Mutating a Minibinder Against the Damage-Inducible Protein DinB

A single tryptophan lay within the binding site on the damage-inducible protein DinB from Cytophagales, on a largely helical surface of small and hydrophobic residues bordered by charged ones. A two-helix minibinder of 69 residues was mutated against this site, each step starting from the best design so far, called the parent. All structures and effects described here are predictions from a model, and none has been checked by experiment.

Target sequence, possibly one domain of the protein: MKQSSSLLFFFLIAFQSFGQDYFRETFPQVWQRTIDYTLSVAESMPADRYDFKPEEGFMSFGEQMLHIAGNIEYLTEKITGEKVSFYDREQAAAFKKKDIISILMEANAQVAGLILTISSEALQEEVTFGNVKMSRVNLFYLLRDHQTHHRGQAVVYLRLNEIKVPAYVGW

Starting binder: SMAELDAEDDALERKLQRLKRQLQRWLQRAIRAGKPELISVPQLLSSMIRNVDRFMPEQAAAKARRHAQ

Predicted starting complex, target first:
């Protein structure tokens, strides 16, 4: 009977979008905790110890902090298709603690801007990442994972210098 | 030199002020969108503005200490 098809059509039109933007409801808090702890670690190292390396061949503490910003450049380019630079790599050796902290603030702010502006459709789309395809939402979680990874290394630098590690706030 | 340090601090302050203005523009955009699911985005942006505001006085205090010899 045609009557059943008409009722299904009206049901589908009346179908409410129950979709929640779980990414925008949850990831900003994840990102905020990630930023706050990274900044605490960066602030805890005295400026005159930013060149500290655990051994020859390791990144210095300052290089670890800049590497976090550099990964944000890399992954945000994968998300947007547009290159971004937060610092001139040719001048990196001259950066002081205050410059590096400002670079971290800028890099993390760029991600907050993307969280605000990226469409829900784009967030679900896959992009090429190396030899795999990965959704943009997964690239945002990779941003968090990479920062956590290198921040964890930086905490060891603080311990090797007998500096009190900031209280963990990762949740 | 003190002049070089002052110039570096002034440049950093200008950079931080630009960053704060961008964060404020994004915060206003997020508020204007009026979407309930975006409450966490305004909270993130507000927190980042507070981080900048805390950091700027620390740099100004360091400059003031240099001049107070």
């Amino acid at each position: 009977m045609k009557q059943s098809s008409s009722l299904l059509f009206f049901f589908l039109i009346a179908f409410q979008s129950f979709g929640q933007d779980y990414f925008r409801e949850t990831f900003p808090q994840v990102w905020q905790r990630t930023i706050d702890y990274t900044l605490s670690v960066a602030e805890s190292m005295p400026a005159d110890r930013y060149d500290f390396k655990p051994e020859e061949g390791f990144m210095s503490f300052g290089e670890q902090m800049l590497h976090i910003a550099g990964n944000i450049e890399y992954l945000t380019e994968k998300i947007t298709g547009e290159k971004v630079s937060f610092y001139d790599r040719e001048q990196a050796a001259a950066f002081k603690k205050k410059d590096i902290i400002s670079i971290l603030m800028e890099a993390n702010a760029q991600v907050a801007g993307l969280i605000l502006t990226i469409s829900s459709e784009a967030l679900q789309e896959e992009v090429t990442f190396g030899n795999v395809k990965m959704s943009r939402v997964n690239l945002f979680y990779l941003l968090r994972d990479h920062q956590t990874h290198h921040r964890g290394q930086a905490v060891v630098y603080l311990r090797l210098n007998e500096i009190k590690v900031p209280a963990y706030v990762g949740w | 030199s003190m002049a070089e340090l002052d110039a570096e601090d002034d440049a950093l302050e200008r950079k931080l002020q630009r960053l704060k203005r961008q964060l404020q523009r994004w915060l206003q955009r997020a508020i204007r969108a009026g979407k309930p699911e975006l409450i966490s985005v305004p909270q993130l942006l507000s927190s980042m503005i507070r981080n900048v505001d805390r950091f700027m006085p620390e740099q100004a205090a360091a400059k003031a200490r240099r001049h107070a010899q």

In the starting complex, Leu44 on the binder's second helix rested against that tryptophan, Trp31, and against the target's Pro28, Gln32 and Ala112. The binder's Val41, Met48 and Phe55 continued this hydrophobic stripe. From the first helix, Leu19 and Trp26 lay along the target between Met105 and Leu116, while Glu8 and Asp9 formed salt bridges with the target's Lys96 and Lys98, respectively.

The first step, Q24E, left predicted binding about the same, and the parent was kept. Neither glutamine nor glutamate at this position in the first helix made lasting contact with the target, so the new charge had no evident partner.

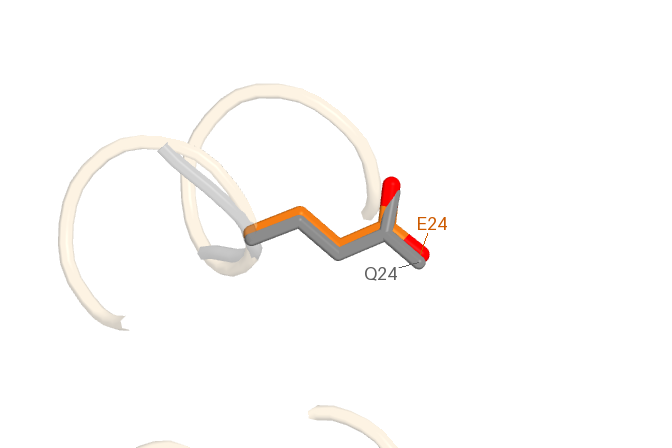
Q24E, with no target residue near enough to draw; close-ups show the old side chain in gray, the new one in orange and target residues in blue. These views use one predicted model apiece and draw its polar contacts as dashes; the discussion ignores those that don't recur across predictions.

Q17R, R29Q and P42E together ranked higher, and this variant became the parent. Arg29 of the binder had leaned on the target's Leu116 and Thr117, whereas the shorter, neutral glutamine kept only Leu116. Positions 17 and 42 stayed clear of the target. Elsewhere, the binder's Leu23 reached Ala109 and its Leu38 reached Leu116, while its Lys15 stopped packing against Glu106. Closer hydrophobic packing or removal of a helical proline may have helped, but no single mutation could be credited.

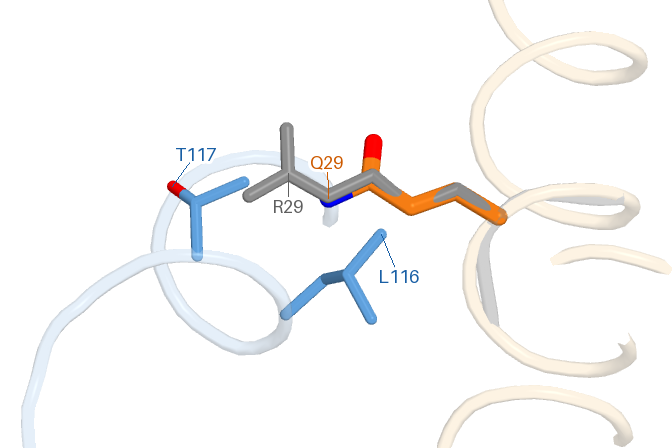
R29Q beside the target's Leu116 and Thr117.

P57A was predicted to boost binding and was carried forward. Neither residue engaged the target, so contacts did not explain the gain. Proline lacks the amide hydrogen needed for helical hydrogen bonding, and alanine plausibly steadied the second helix near the binder's Phe55.

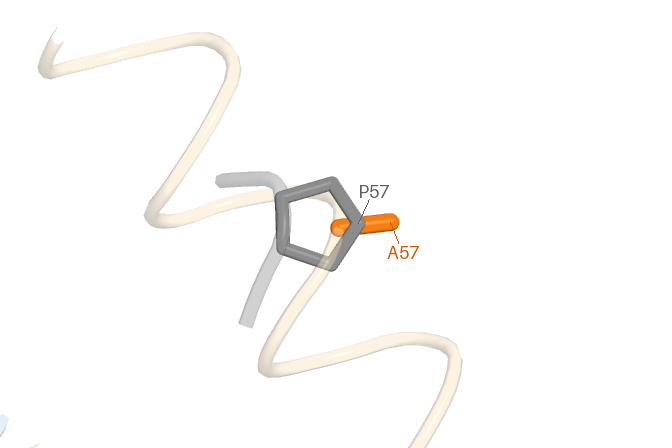
P57A, with no target residue close enough to show.

W26L ranked level with the parent and was not adopted. The binder's tryptophan had covered the target's Ala109, Gly113 and Leu116; leucine gave up Ala109, while the binder's Ala30 settled against Leu116. A smaller hydrophobic side chain apparently sufficed over this shallow patch.

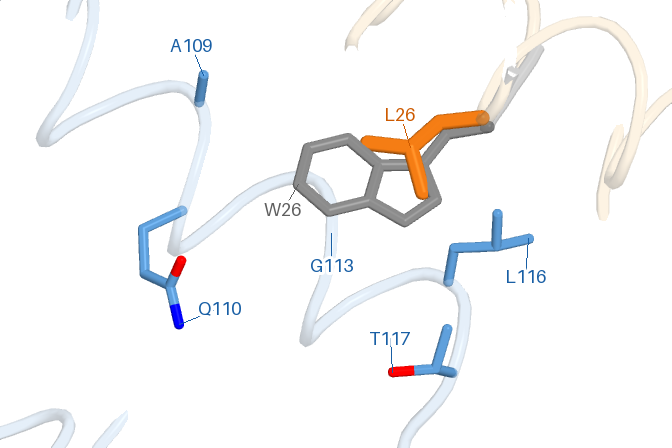
W26L with the target's Ala109, Gln110, Gly113, Leu116 and Thr117.

The combination of L12K, V41K and M48R was a far poorer predicted binder and was discarded. In the parent, Leu12 lay against the target's Lys98, Val41 against Pro28 and Leu116, and Met48 among Ile35, Asn108, Ala109 and Ala112. The variant could not be placed reliably on the target. Burying charges on mostly nonpolar surface and setting lysine beside lysine were plausible causes, though their shares could not be separated.

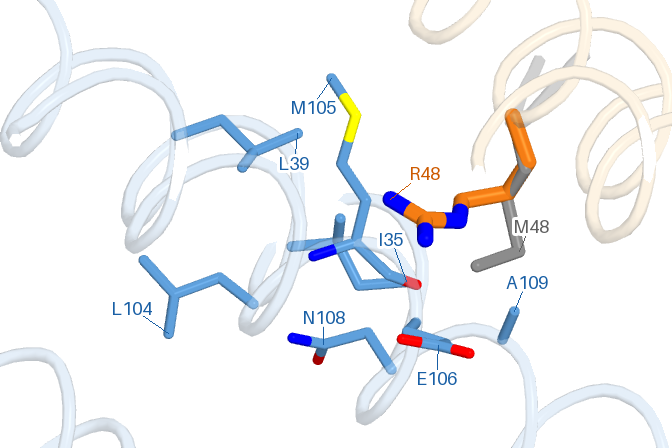
M48R, overlaid on the parent's pose, with the target's Ile35, Leu39, Met105, Asn108 and Ala109 among the residues drawn.

E8K, L19I and P36V were computed to be neutral as a group, leaving the parent in place. Reversing the charge at binder position 8 removed the salt bridge to Lys96. Ile19 retained the target's Glu106 but lost Met105, and position 36 remained out of contact. The binder's Leu16 met Ser102 and its Gln59 met Lys98, although its Arg66 also approached that like-charged lysine. The salt bridge appeared dispensable in this combination.

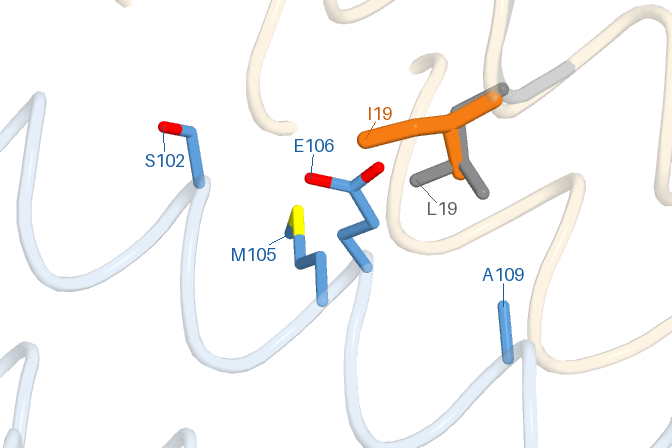
L19I near the target's Ser102, Met105, Glu106 and Ala109.

A30V made no appreciable difference in silico and was set aside. The binder's alanine had only grazed the target's Leu116, and valine packed against it properly. However, the binder's Gln29 and Leu38 lost that same leucine, and its Leu23 lost Ala109. The added bulk seemed mainly to exchange one contact for others.

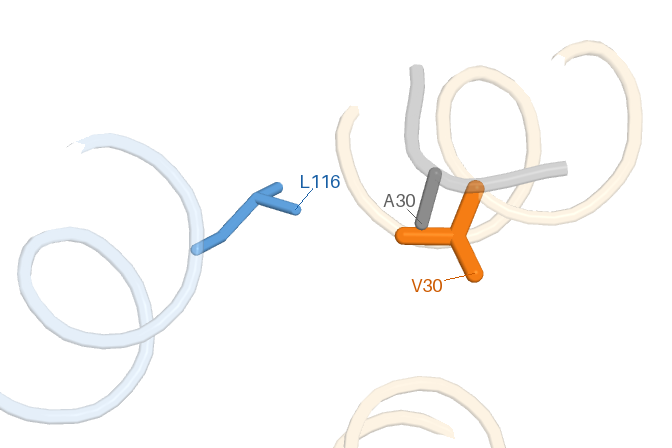
A30V next to the target's Leu116.

With V41Q the ranking held steady, and the parent stayed. Valine had touched the target's Pro28 and Leu116; glutamine kept Leu116 and hydrogen-bonded to the backbone of Ala112. The binder's Ser40 also found the backbone of Arg24, while its Leu38 left Leu116. A polar side chain was evidently acceptable here, perhaps because it had a hydrogen-bonding partner.

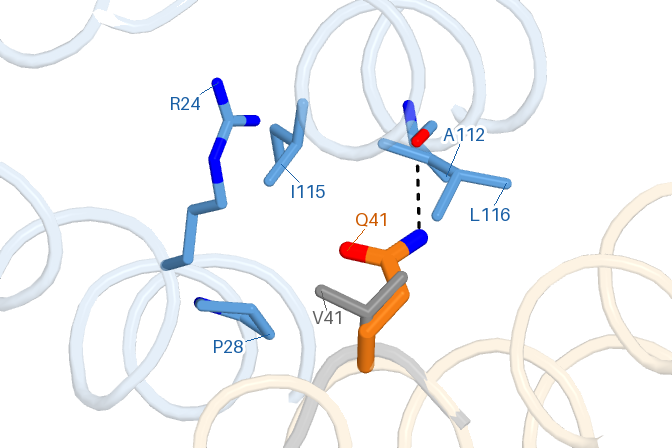
V41Q amid the target's Arg24, Pro28, Ala112, Ile115 and Leu116.

S40P neither boosted nor diminished predicted binding and was not retained. Proline preserved the serine's packing against the target's Glu25 and Pro28 but could not supply its hydrogen bond to the Glu25 backbone. That bond probably contributed little, and proline may have been tolerated because it lay near the start of the binder's second helix.

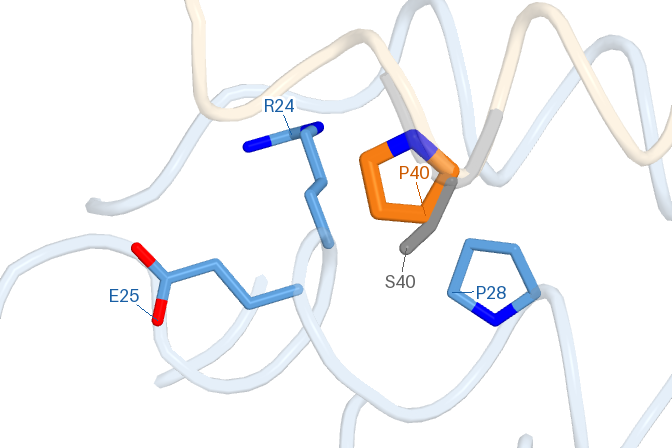
S40P with the target's Arg24, Glu25 and Pro28.

S40G, S47K and F55H jointly matched the parent in silico without replacing it. Gly40 gave up the hydrogen bond to the target's Glu25 and only brushed Pro28. Lys47 traded serine's hydrogen bond to Gln32 for a salt bridge with Asp36. His55 kept the ring contacts with Lys98, Ile101 and Met105 and added a hydrogen bond to the Lys98 backbone. Gains and losses may have canceled.

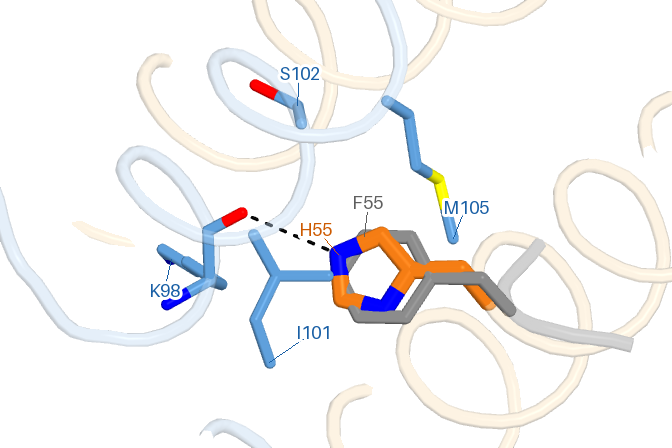
F55H against the target's Lys98, Ile101, Ser102 and Met105.

The next step, D9Q, was computed to have little effect, so the parent continued. The neutral amide lost the aspartate's salt bridge to the target's Lys98. Ion pairs at an exposed rim compete with water and often contribute little, which may have been the case here.

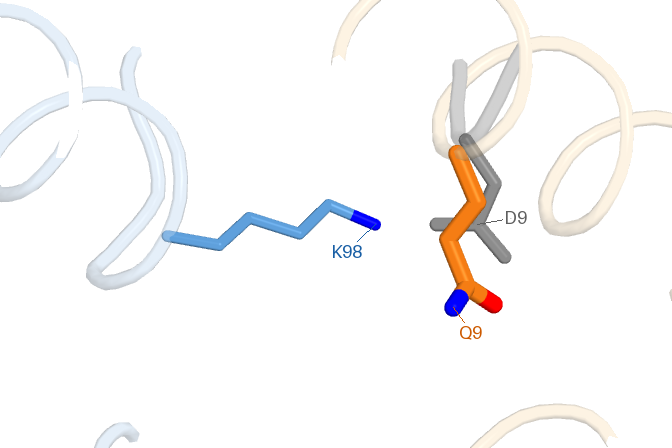
D9Q and the target's Lys98.

M48L ranked alongside the parent and was not taken up. Leucine held on to the target's Ile35 and Ala109 but lacked methionine's reach to Asn108 and Ala112, and the binder's Val41 slipped off Pro28. Partial hydrophobic filling of this space appeared to be enough.

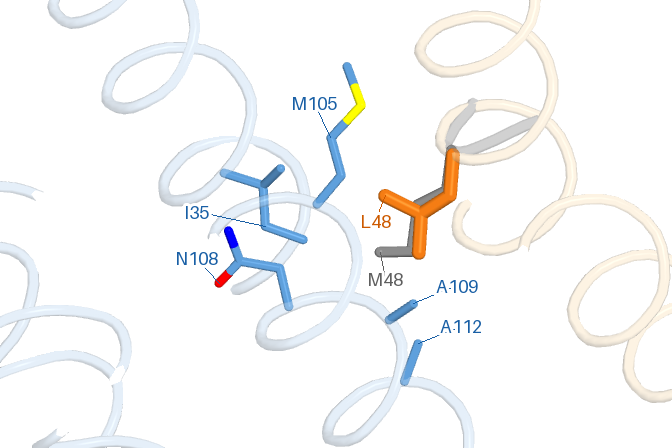
M48L among the target's Ile35, Met105, Asn108, Ala109 and Ala112.

V52W was computed to be unfavorable and was dropped. The binder's valine had scarcely reached the target's Met105. Tryptophan packed against it, but the binder's Leu23 lost Ala109. The large ring may have disturbed the seating of the two helices, outweighing the contact it added.

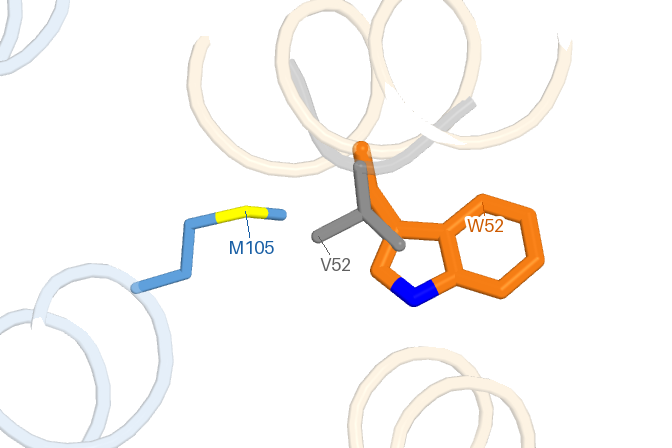
V52W beside the target's Met105.

Q29N, L38Y and M48H gave a predicted binder comparable to the parent, which was retained. The binder's Asn29 and Tyr38 both lost the target's Leu116, although the tyrosine still lay on Arg24. His48 packed against Ile35, Met105 and Ala109 and hydrogen-bonded to the Met105 backbone. By filling space and satisfying a polar group, the ring may have stood in for methionine.

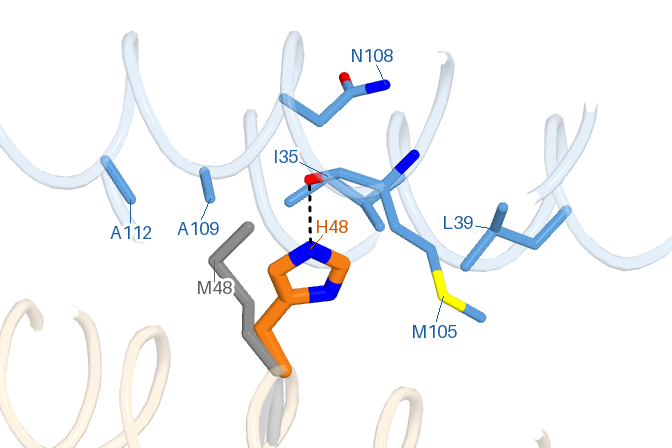
M48H with the target's Ile35, Leu39, Met105, Asn108, Ala109 and Ala112.

L5E did not shift the ranking and was left behind. Leucine near the binder's amino terminus had only skimmed the target's Lys96, and glutamate formed no persistent contact. A nearby opposite charge did not guarantee a salt bridge.

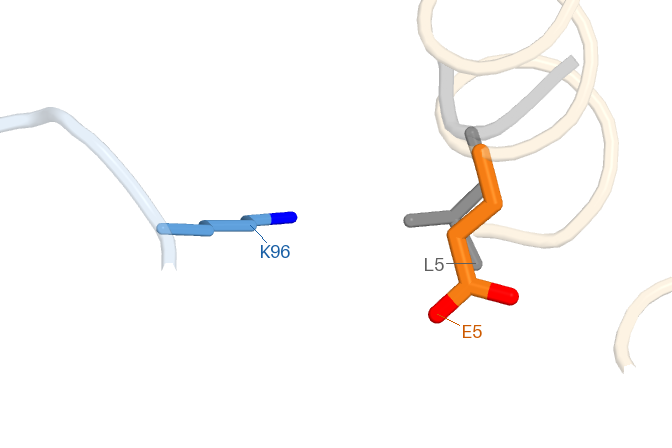
L5E near the target's Lys96.

A30L, P36N and N51I were together predicted to diminish binding and were rejected. Leu30 packed on the target's Leu116, and Asn36 of the binder stayed out of contact. Ile51 kept the target's Leu39 but lost asparagine's hydrogen bond to Asp36. The binder's Leu23, Gln29 and Glu37 also lost Ala109, Leu116 and Asp21, respectively. Crowding at position 30 or a nonpolar group beside the aspartate could have been responsible.

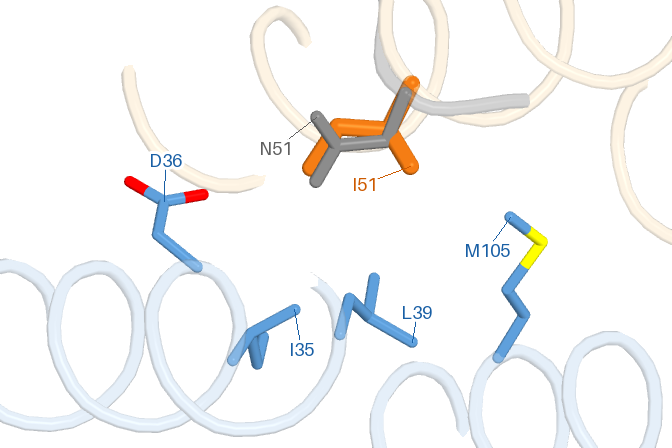
N51I with the target's Ile35, Asp36, Leu39 and Met105.

S40Y performed much like the parent in silico and was not kept. Tyrosine lost the backbone hydrogen bond but spread over the target's Glu25, Pro28 and Gln29. With glycine, proline and tyrosine all accommodated, binder position 40 appeared open and undemanding.

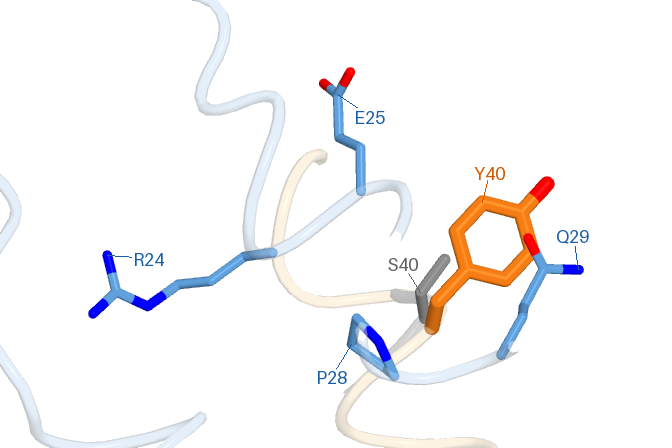
S40Y over the target's Arg24, Glu25, Pro28 and Gln29.

Predicted binding was essentially unchanged by N51S, and the parent stood. Serine lost both the hydrogen bond to the target's Asp36 and the packing on Leu39, making only glancing contact with Met105. Loss of that hydrogen bond alone was therefore unlikely to explain the decline of the N51I combination.

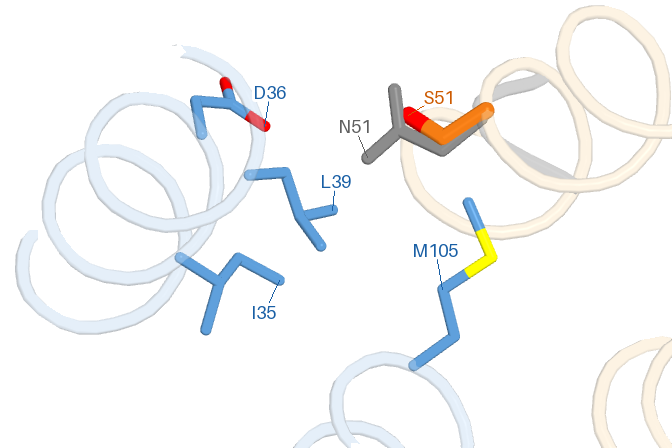
N51S with the target's Ile35, Asp36, Leu39 and Met105.

L16Q, M48G and V52L ranked far lower and were discarded. Binder positions 16 and 52 had only marginal contacts before and after, but glycine surrendered all of Met48's packing. The pose shifted, and the binder's Trp26, Gln29 and Glu37 lost the target's Ala109, Leu116 and Asp21, respectively. An emptied central space and a weakened helix were the likeliest explanation, although M48G was never tried alone.

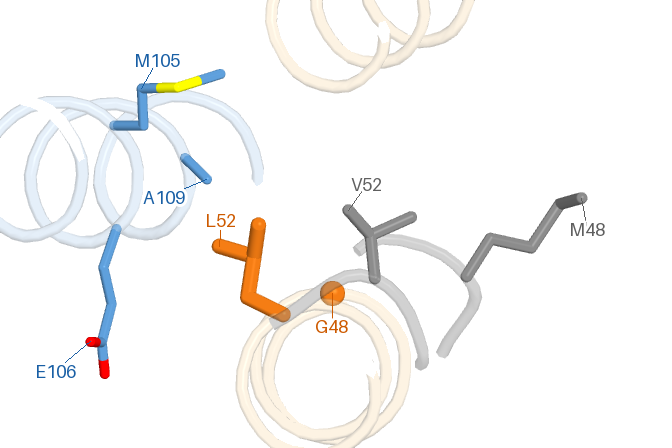
M48G and V52L, with the parent overlaid on the new pose, near the target's Met105, Glu106 and Ala109.

The best design carried Q17R, R29Q, P42E and P57A. It far outperformed the starting binder in silico, and its interface was predicted with confidence.

Final binder: SMAELDAEDDALERKLRRLKRQLQRWLQQAIRAGKPELISVEQLLSSMIRNVDRFMAEQAAAKARRHAQ

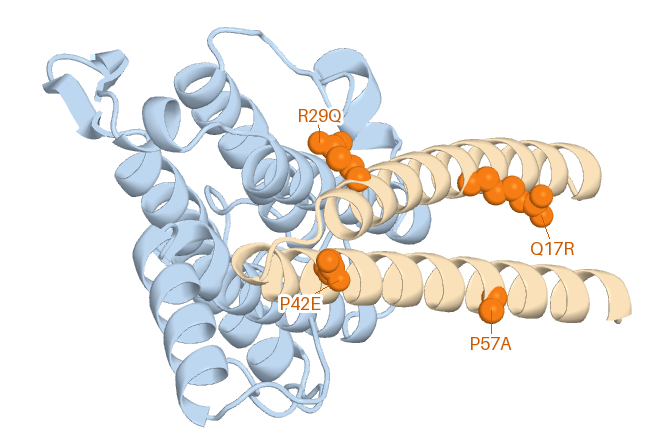
The final complex, with the target in pale blue, the binder in pale orange and side chains differing from the start as orange spheres.

Overall, the predictions favored well-formed helices presenting a hydrophobic stripe. The binder's Leu44 lay on the target's Trp31, its Met48 between Ile35 and Ala109, and its Leu19, Leu23 and Trp26 along Met105 to Leu116; Leu23 and Leu44 were never varied. Position 48 suited a space-filling, uncharged side chain such as methionine, leucine or, in combination, histidine. Position 26 accepted tryptophan or leucine, position 41 valine or glutamine, and position 55 either ring tried. Position 40 and the peripheral polar contacts were forgiving. The predictions preferred alanine to proline at 57 and disfavored tryptophan at 52. They also argued against the combinations that placed positive charges at 12, 41 and 48, glycine at 48, or leucine at 30 with isoleucine at 51.